The starting design is a 70-residue minibinder that lays its first strand along its target, a PAAR domain-containing protein from Enterobacterales. All structures and binding effects described here come from computation, not from experiment.

Target sequence: MPVGHFLFQDDKTSCGGVITEGVSDHMHFGRLQACEDHSVTCGKHTGLFKIIGGLPDDFIHGRRIAGTLHSISTCPCRAEFVPSIYTDTYEFLPQQI

Starting design: QLEPGKTYTILRMRLYQDSNGRYILSGLFRDENGERHKVDIEVPPKDAEKMRNNDKEILREFERHIYRSQ

The predicted pose of the binder on its target:
Amino acid sequence: MPVGHFLFQDDKTSCGGVITEGVSDHMHFGRLQACEDHSVTCGKHTGLFKIIGGLPDDFIHGRRIAGTLHSISTCPCRAEFVPSIYTDTYEFLPQQI
Amino acid sequence: QLEPGKTYTILRMRLYQDSNGRYILSGLFRDENGERHKVDIEVPPKDAEKMRNNDKEILREFERHIYRSQ
Repeated sequence: MPVGHFLFQDDKTSCGGVITEGVSDHMHFGRLQACEDHSVTCGKHTGLFKIIGGLPDDFIHGRRIAGTLHSISTCPCRAEFVPSIYTDTYEFLPQQI
Repeated sequence: QLEPGKTYTILRMRLYQDSNGRYILSGLFRDENGERHKVDIEVPPKDAEKMRNNDKEILREFERHIYRSQ
């Protein structure tokens, strides 16, 4: 049963990139909450890329909240995200109990 | 909102600090009828520190909230 984790500024991608942006008024002990369209680097390609995909029912200031089950990087690696905070979790609606 | 003795599915839970420095423990739960219940609890900083990296303490706080709303 897959469990999703929310993502934060400074979380890494599977390609060695890092999320560089977050929402300043939603912090987890100094780590800013990441959302769709926030900036991310790539470990293999220069430039700044974006988080694409987010939780469909969860918004902060009009952007969907990013999560491991919904989000990928737009970098050429199409990297997934590696969460660093495991207590902020979600299970999106398709999982029935 | 949540009732003691009922079974809920945890759809999500988050602990965050807002721009005013308040710590908010937020959860979304689904009951047996498919209805969703959102629970947002402002917690003191010392309690938020206990919940840091501690999902058991987070769940205990939701349980305390259920009991107090009885």

Along that strand, binder Leu11, Met13 and Gln17 form backbone hydrogen bonds with target Glu91, Thr89 and Met27, respectively. Nearby side chains meet a target surface made mostly of loops, rich in aromatic and acidic residues. Each candidate is compared with the baseline, the best design so far.

Binder Arg14, on the first strand, rests against target Phe6 and Asp88. True or false: R14W strengthens predicted binding?

Result: False; predicted binding gets weaker, and the edit is dropped. The candidate has no reliable bound position. Tryptophan may be too bulky here, and it lacks a positive charge to complement Asp88.

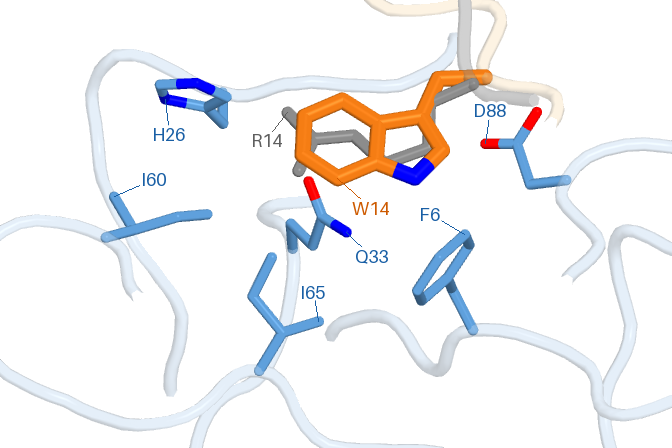
R14W is shown with the old side chain in gray, the new one in orange and target residues, including Phe6 and Asp88, in blue. Dashes in these pictures mark polar contacts in a single prediction; a bond that most other predictions lack is treated as absent in the text.

Binder Tyr23, on the second strand, only grazes target Phe29. If I introduce Y23D, does predicted binding go down?

Result: Yes, it drops, so tyrosine stays. The modelled complex becomes uncertain. A small, charged aspartate is probably a poor neighbor for a nonpolar ring.

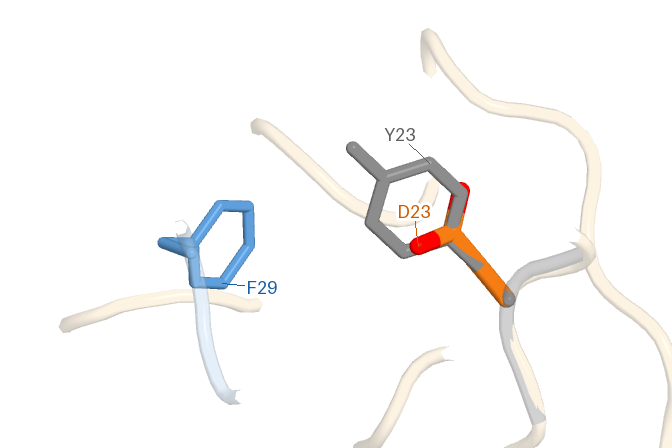
Y23D is overlaid on the earlier design's pose, beside target Phe29.

Binder Arg52 reaches from a loop to lie against target Phe29. Is R52Y an edit I'd regret ordering?

Result: Probably; computed binding gets worse, and Arg52 remains. No dependable arrangement emerges. Arginine may offer the ring a cation–π interaction, an attraction between positive charge and an aromatic face, that tyrosine cannot supply.

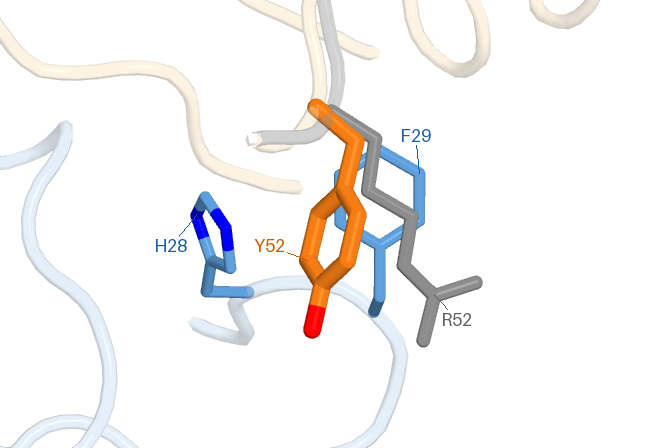
R52Y is overlaid on the earlier design's pose, near target His28 and Phe29.

Binder Leu15, on the first strand, nestles against target His28 and Phe29, while its backbone hydrogen bonds to His28 and Asp88. True or false: L15K improves modelled binding?

Result: False; it weakens, and leucine is kept. The binder's placement is now unclear. Lysine likely puts a charge where a branched, nonpolar side chain fits better.

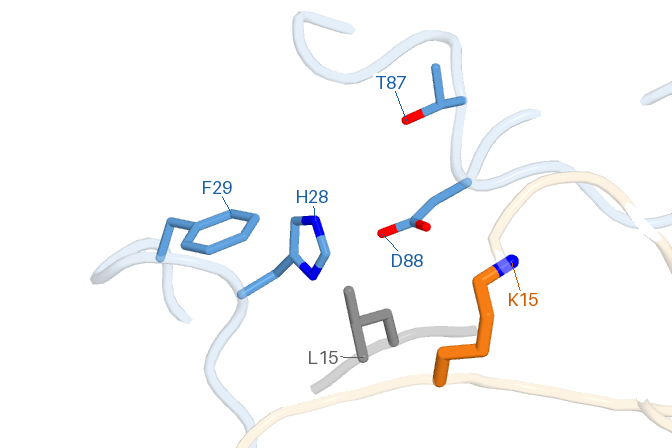
L15K appears with target His28, Phe29, Thr87 and Asp88.

Next along the strand, binder Tyr16 leans on target His26. Does Y16Q lower predicted binding?

Result: Yes, it falls, and the baseline stands. The new contacts cannot be trusted, but glutamine plausibly lacks the broad, flat surface that tyrosine presents to histidine.

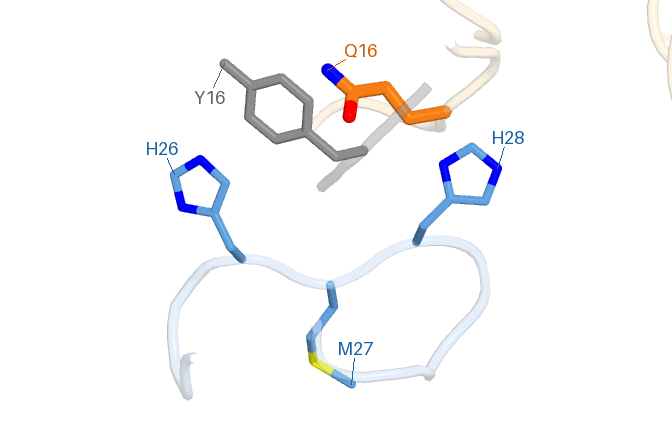
Y16Q is shown beside target His26, Met27 and His28.

Binder Ile10, early in the first strand, just brushes target Glu91. Would I regret ordering I10L?

Result: No, predicted binding improves, and this candidate becomes the baseline. Leu10 sits against target Leu93, and their backbones hydrogen bond. Binder Arg12 gains contact with target Leu55 and a salt bridge to Asp57, while losing its packing against Asp58. Leucine branches farther from the backbone than isoleucine, which may let the target's tail settle alongside the strand.

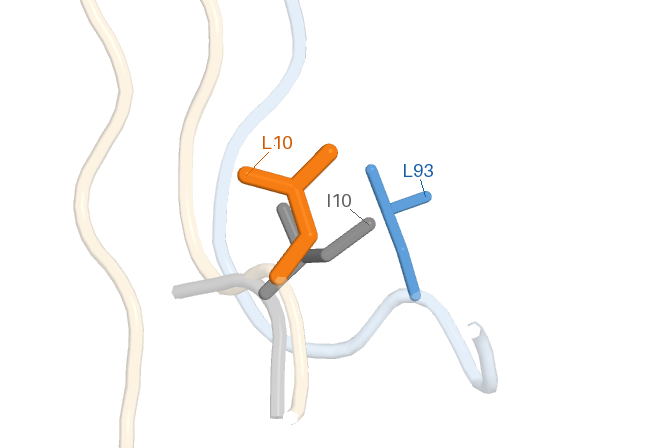
I10L is shown next to target Leu93.

Binder Arg12, on the first strand, now touches target Leu55 and Tyr90 and forms salt bridges with Asp57 and Asp58. True or false: R12H tightens predicted binding?

Result: False; it becomes far weaker, so Arg12 stays. No convincing complex is found. Histidine is shorter and mostly neutral, so it probably cannot sustain the salt bridges.

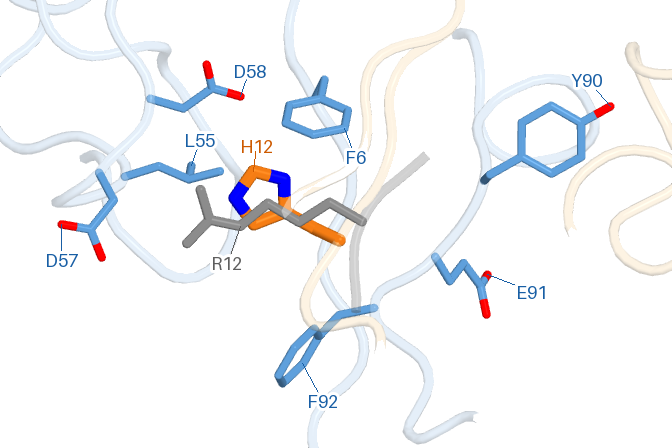
R12H appears among target residues including Leu55, Asp57, Asp58 and Tyr90.

If I instead replace that same salt-bridging arginine through R12V, does computed binding go down?

Result: Yes, it drops, and the edit is set aside. The binding position is again doubtful. Valine generally suits strands, but it likely lacks the reach and charge that this acidic patch favors.

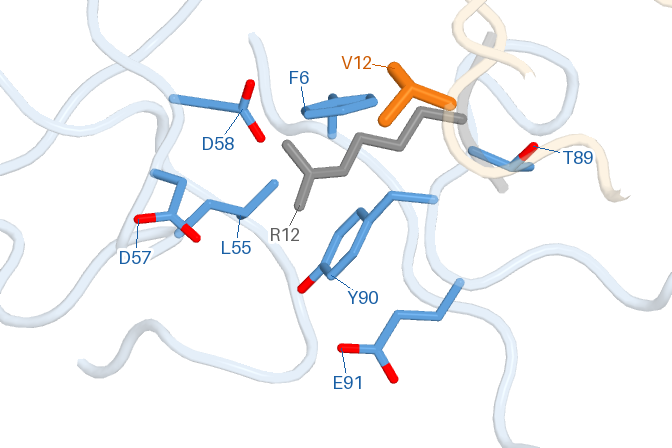
R12V is shown with target residues including Leu55, Asp57, Asp58 and Tyr90.

Back in the loop, binder Arg52 still lies against target Phe29. Is R52M something I'd regret ordering?

Result: Probably; predicted binding gets much worse, and arginine is retained. The binder cannot be placed with confidence. Methionine is long and flexible too, so the loss suggests that arginine's charged tip matters.

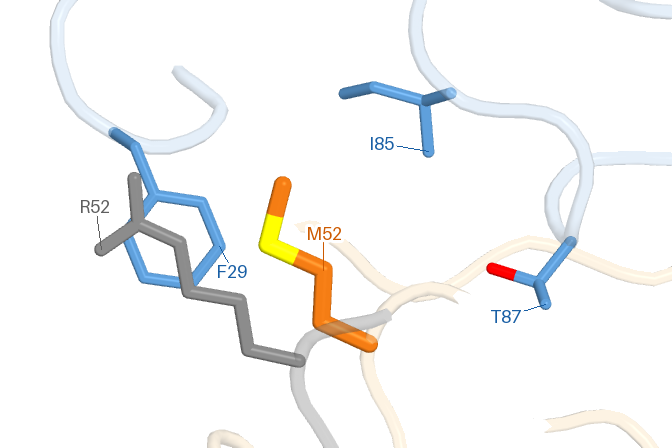
R52M appears with target Phe29, Ile85 and Thr87.

Binder Met13, on the first strand, touches target Thr87 and Leu93 and pairs its backbone with Thr89. True or false: M13Q strengthens modelled binding?

Result: True, it improves, and M13Q joins I10L in the baseline. Gln13 keeps the backbone pairing and the Leu93 contact, and now hydrogen bonds to the backbone of Thr87. Its amide likely helps by satisfying a polar group that methionine could only cover.

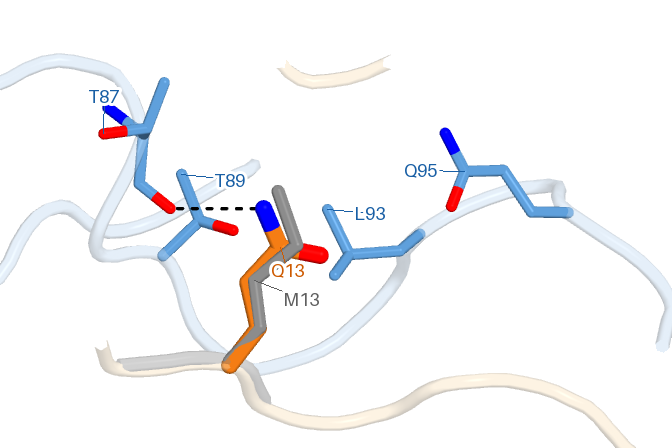
M13Q is shown with target Thr87, Thr89, Leu93 and Gln95.

Its neighbor, binder Arg14, still contacts target Phe6 and Asp88. If I introduce R14Y, does predicted binding fall?

Result: Yes, sharply, so the edit is discarded. There is no trustworthy bound structure. As with tryptophan, a rigid, neutral ring seems a poor substitute for a flexible, positive side chain beside an aspartate.

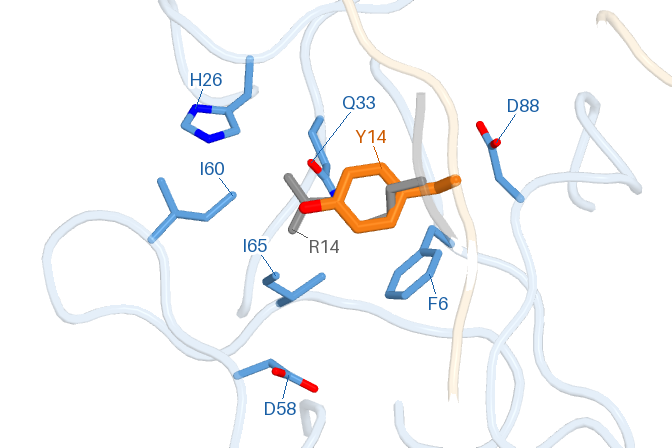
R14Y appears among target residues including Phe6, Gln33 and Asp88.

Binder Tyr16 continues to rest on target His26. Would I regret ordering Y16K?

Result: Probably; computed binding is far worse, and Tyr16 stays. Lys16 touches target His28 instead. Binder Leu10 gains a backbone hydrogen bond with target Gln95, while binder Arg12 loses contact with target Leu55. Taken with Y16Q, this suggests that the ring against His26 is worth keeping.

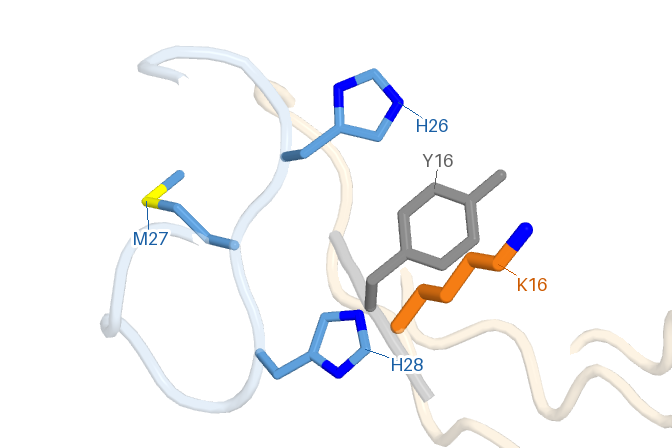
Y16K is shown beside target His26, Met27 and His28.

Binder Leu10 meets target Leu93 through both packing and backbone pairing. True or false: the reversal L10I strengthens predicted binding?

Result: False; it is essentially unchanged, and the baseline keeps leucine. Ile10 touches target Phe92 and Ile97, and binder Arg14 gains a hydrogen bond to target Gln33. These contacts may offset the lost ones, so leucine's earlier advantage appears to depend on the surrounding sequence.

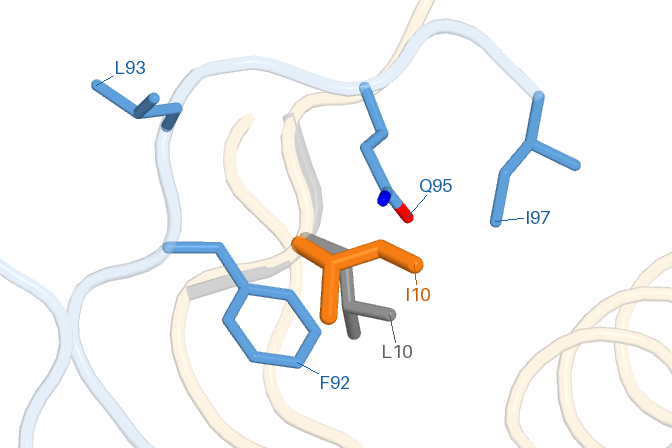
L10I appears with target Phe92, Leu93, Gln95 and Ile97.

Binder Leu59, on the second helix, lies against target Gln95 and Ile97. Does L59Q bring modelled binding down?

Result: No, it holds about steady, and the baseline is unchanged. Gln59 makes no lasting contact with the target, which suggests that leucine's contact with the tail contributes little.

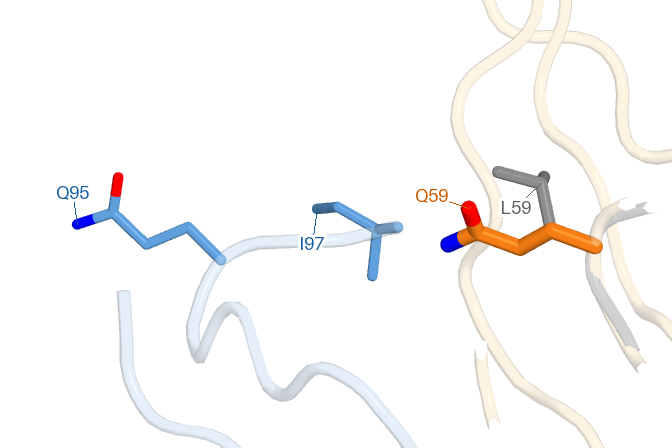
L59Q is shown near target Gln95 and Ile97.

With I10L and M13Q in place, binder Arg14 remains against target Phe6 and Asp88. Would I regret ordering R14W in this background?

Result: Probably; predicted binding is much worse, so Arg14 stays. Once more the complex is uncertain. The edits nearby apparently do not make up for the added bulk or the missing charge.

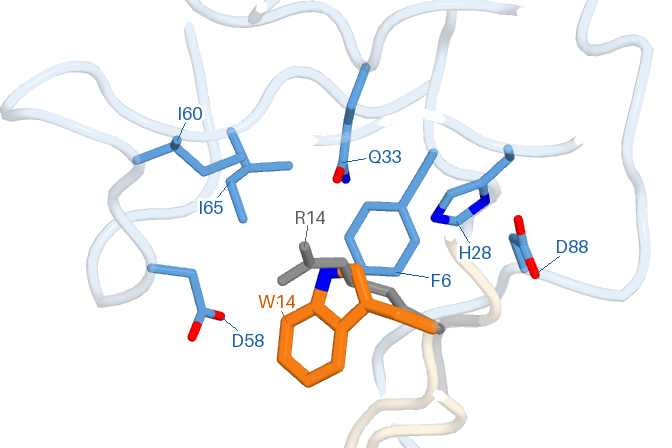
R14W appears among target residues including Phe6, His28 and Asp88.

Binder Arg36, on the third strand, forms a salt bridge with target Asp57. True or false: R36K improves computed binding?

Result: False; it gets weaker, and arginine remains. Lys36 hardly reaches Asp57. The charge is the same, so arginine's greater length and forked, hydrogen-bonding tip probably make the difference.

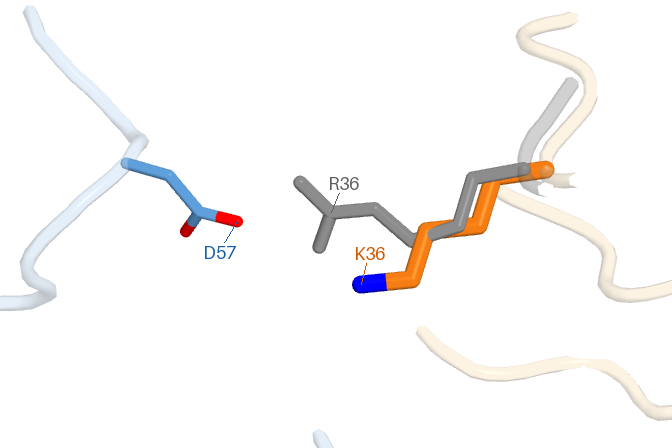
R36K is shown with target Asp57.

Binder Asn54, in a loop, makes only glancing contact with target Thr87. If I introduce N54Y, does predicted binding go down?

Result: Yes, it drops steeply, and the edit is not kept. Tyr54 likewise only skims Thr87, while the backbone of binder Arg52 gains a hydrogen bond to that residue. These contacts do not explain the loss.

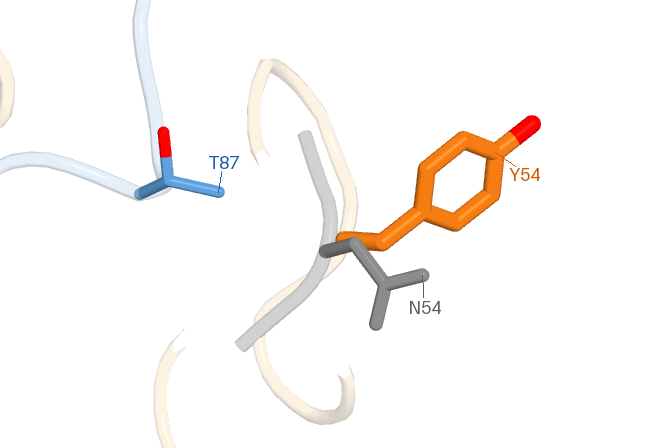
N54Y appears near target Thr87.

Binder Tyr23, on the second strand, now sits against target Phe29. Is Y23W an edit I'd regret ordering?

Result: No, it improves predicted binding and enters the baseline. Trp23 keeps the Phe29 contact, binder Leu10 gains a backbone hydrogen bond with target Gln95, and binder Leu15 regains packing against target His28. The larger ring may cover Phe29 better, which would also fit the earlier loss with aspartate.

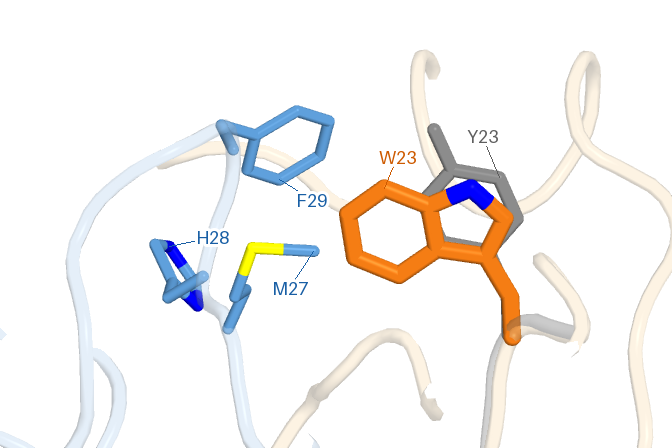
Y23W is shown with target Met27, His28 and Phe29.

Binder Asn54 is still at the fringe of the interface, scarcely meeting target Thr87. True or false: N54L strengthens modelled binding?

Result: False; it weakens, and asparagine stays. Leu54 is just as peripheral, so the contacts offer no explanation. Asparagine may support a loop shape that neither leucine nor tyrosine adopts easily.

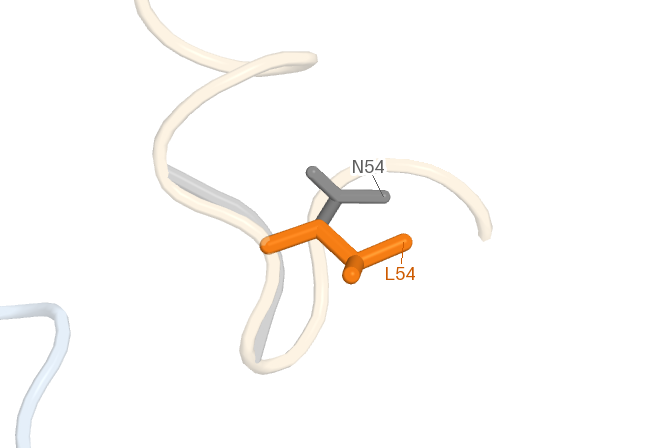
N54L is shown with no target residue close enough to be drawn.

The best design overall carries I10L, M13Q and Y23W. It is predicted to bind far better than the starting design, and its interface is modelled with confidence.

Final design: QLEPGKTYTLLRQRLYQDSNGRWILSGLFRDENGERHKVDIEVPPKDAEKMRNNDKEILREFERHIYRSQ

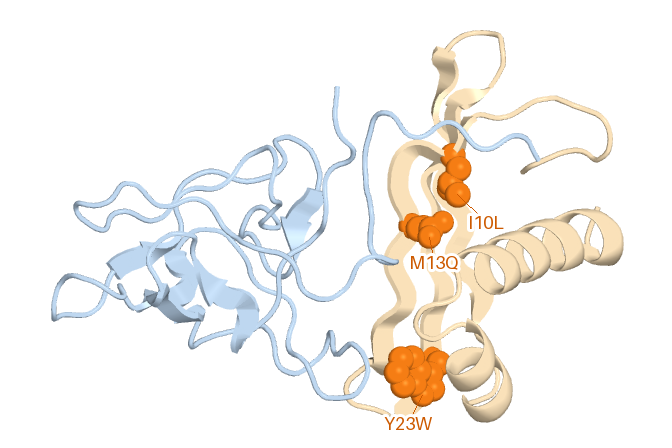
The whole final complex is shown with the target in pale blue, the binder in pale orange and the side chains that differ from the start as orange spheres.

What does this target want from a binder? The predictions favor a first strand that pairs its backbone with the target, from Met27 at one end to Thr89, Glu91 and Gln95 toward the other. On that strand, they prefer glutamine at binder position 13, where it can hydrogen bond to the backbone of target Thr87. Leucine suits position 10, though isoleucine does about as well in the candidate carrying Gln13.

They also favor arginine at binder positions 12 and 36, facing the acidic patch of target Asp57 and Asp58; at 14, beside target Phe6 and Asp88; and at 52, against target Phe29. The target loop bearing His26, His28 and Phe29 is best matched by nonpolar and aromatic side chains: binder Leu15, Tyr16 and Trp23.

The predictions argue against replacing those arginines, even with lysine at 36, and against putting charges at 15, 16 or 23 or giving up the ring at 16. Contact alone is an imperfect guide: binder Leu59 touches the target yet tolerates glutamine, whereas binder Asn54 hardly touches it and is better left in place than swapped for a larger, more hydrophobic residue.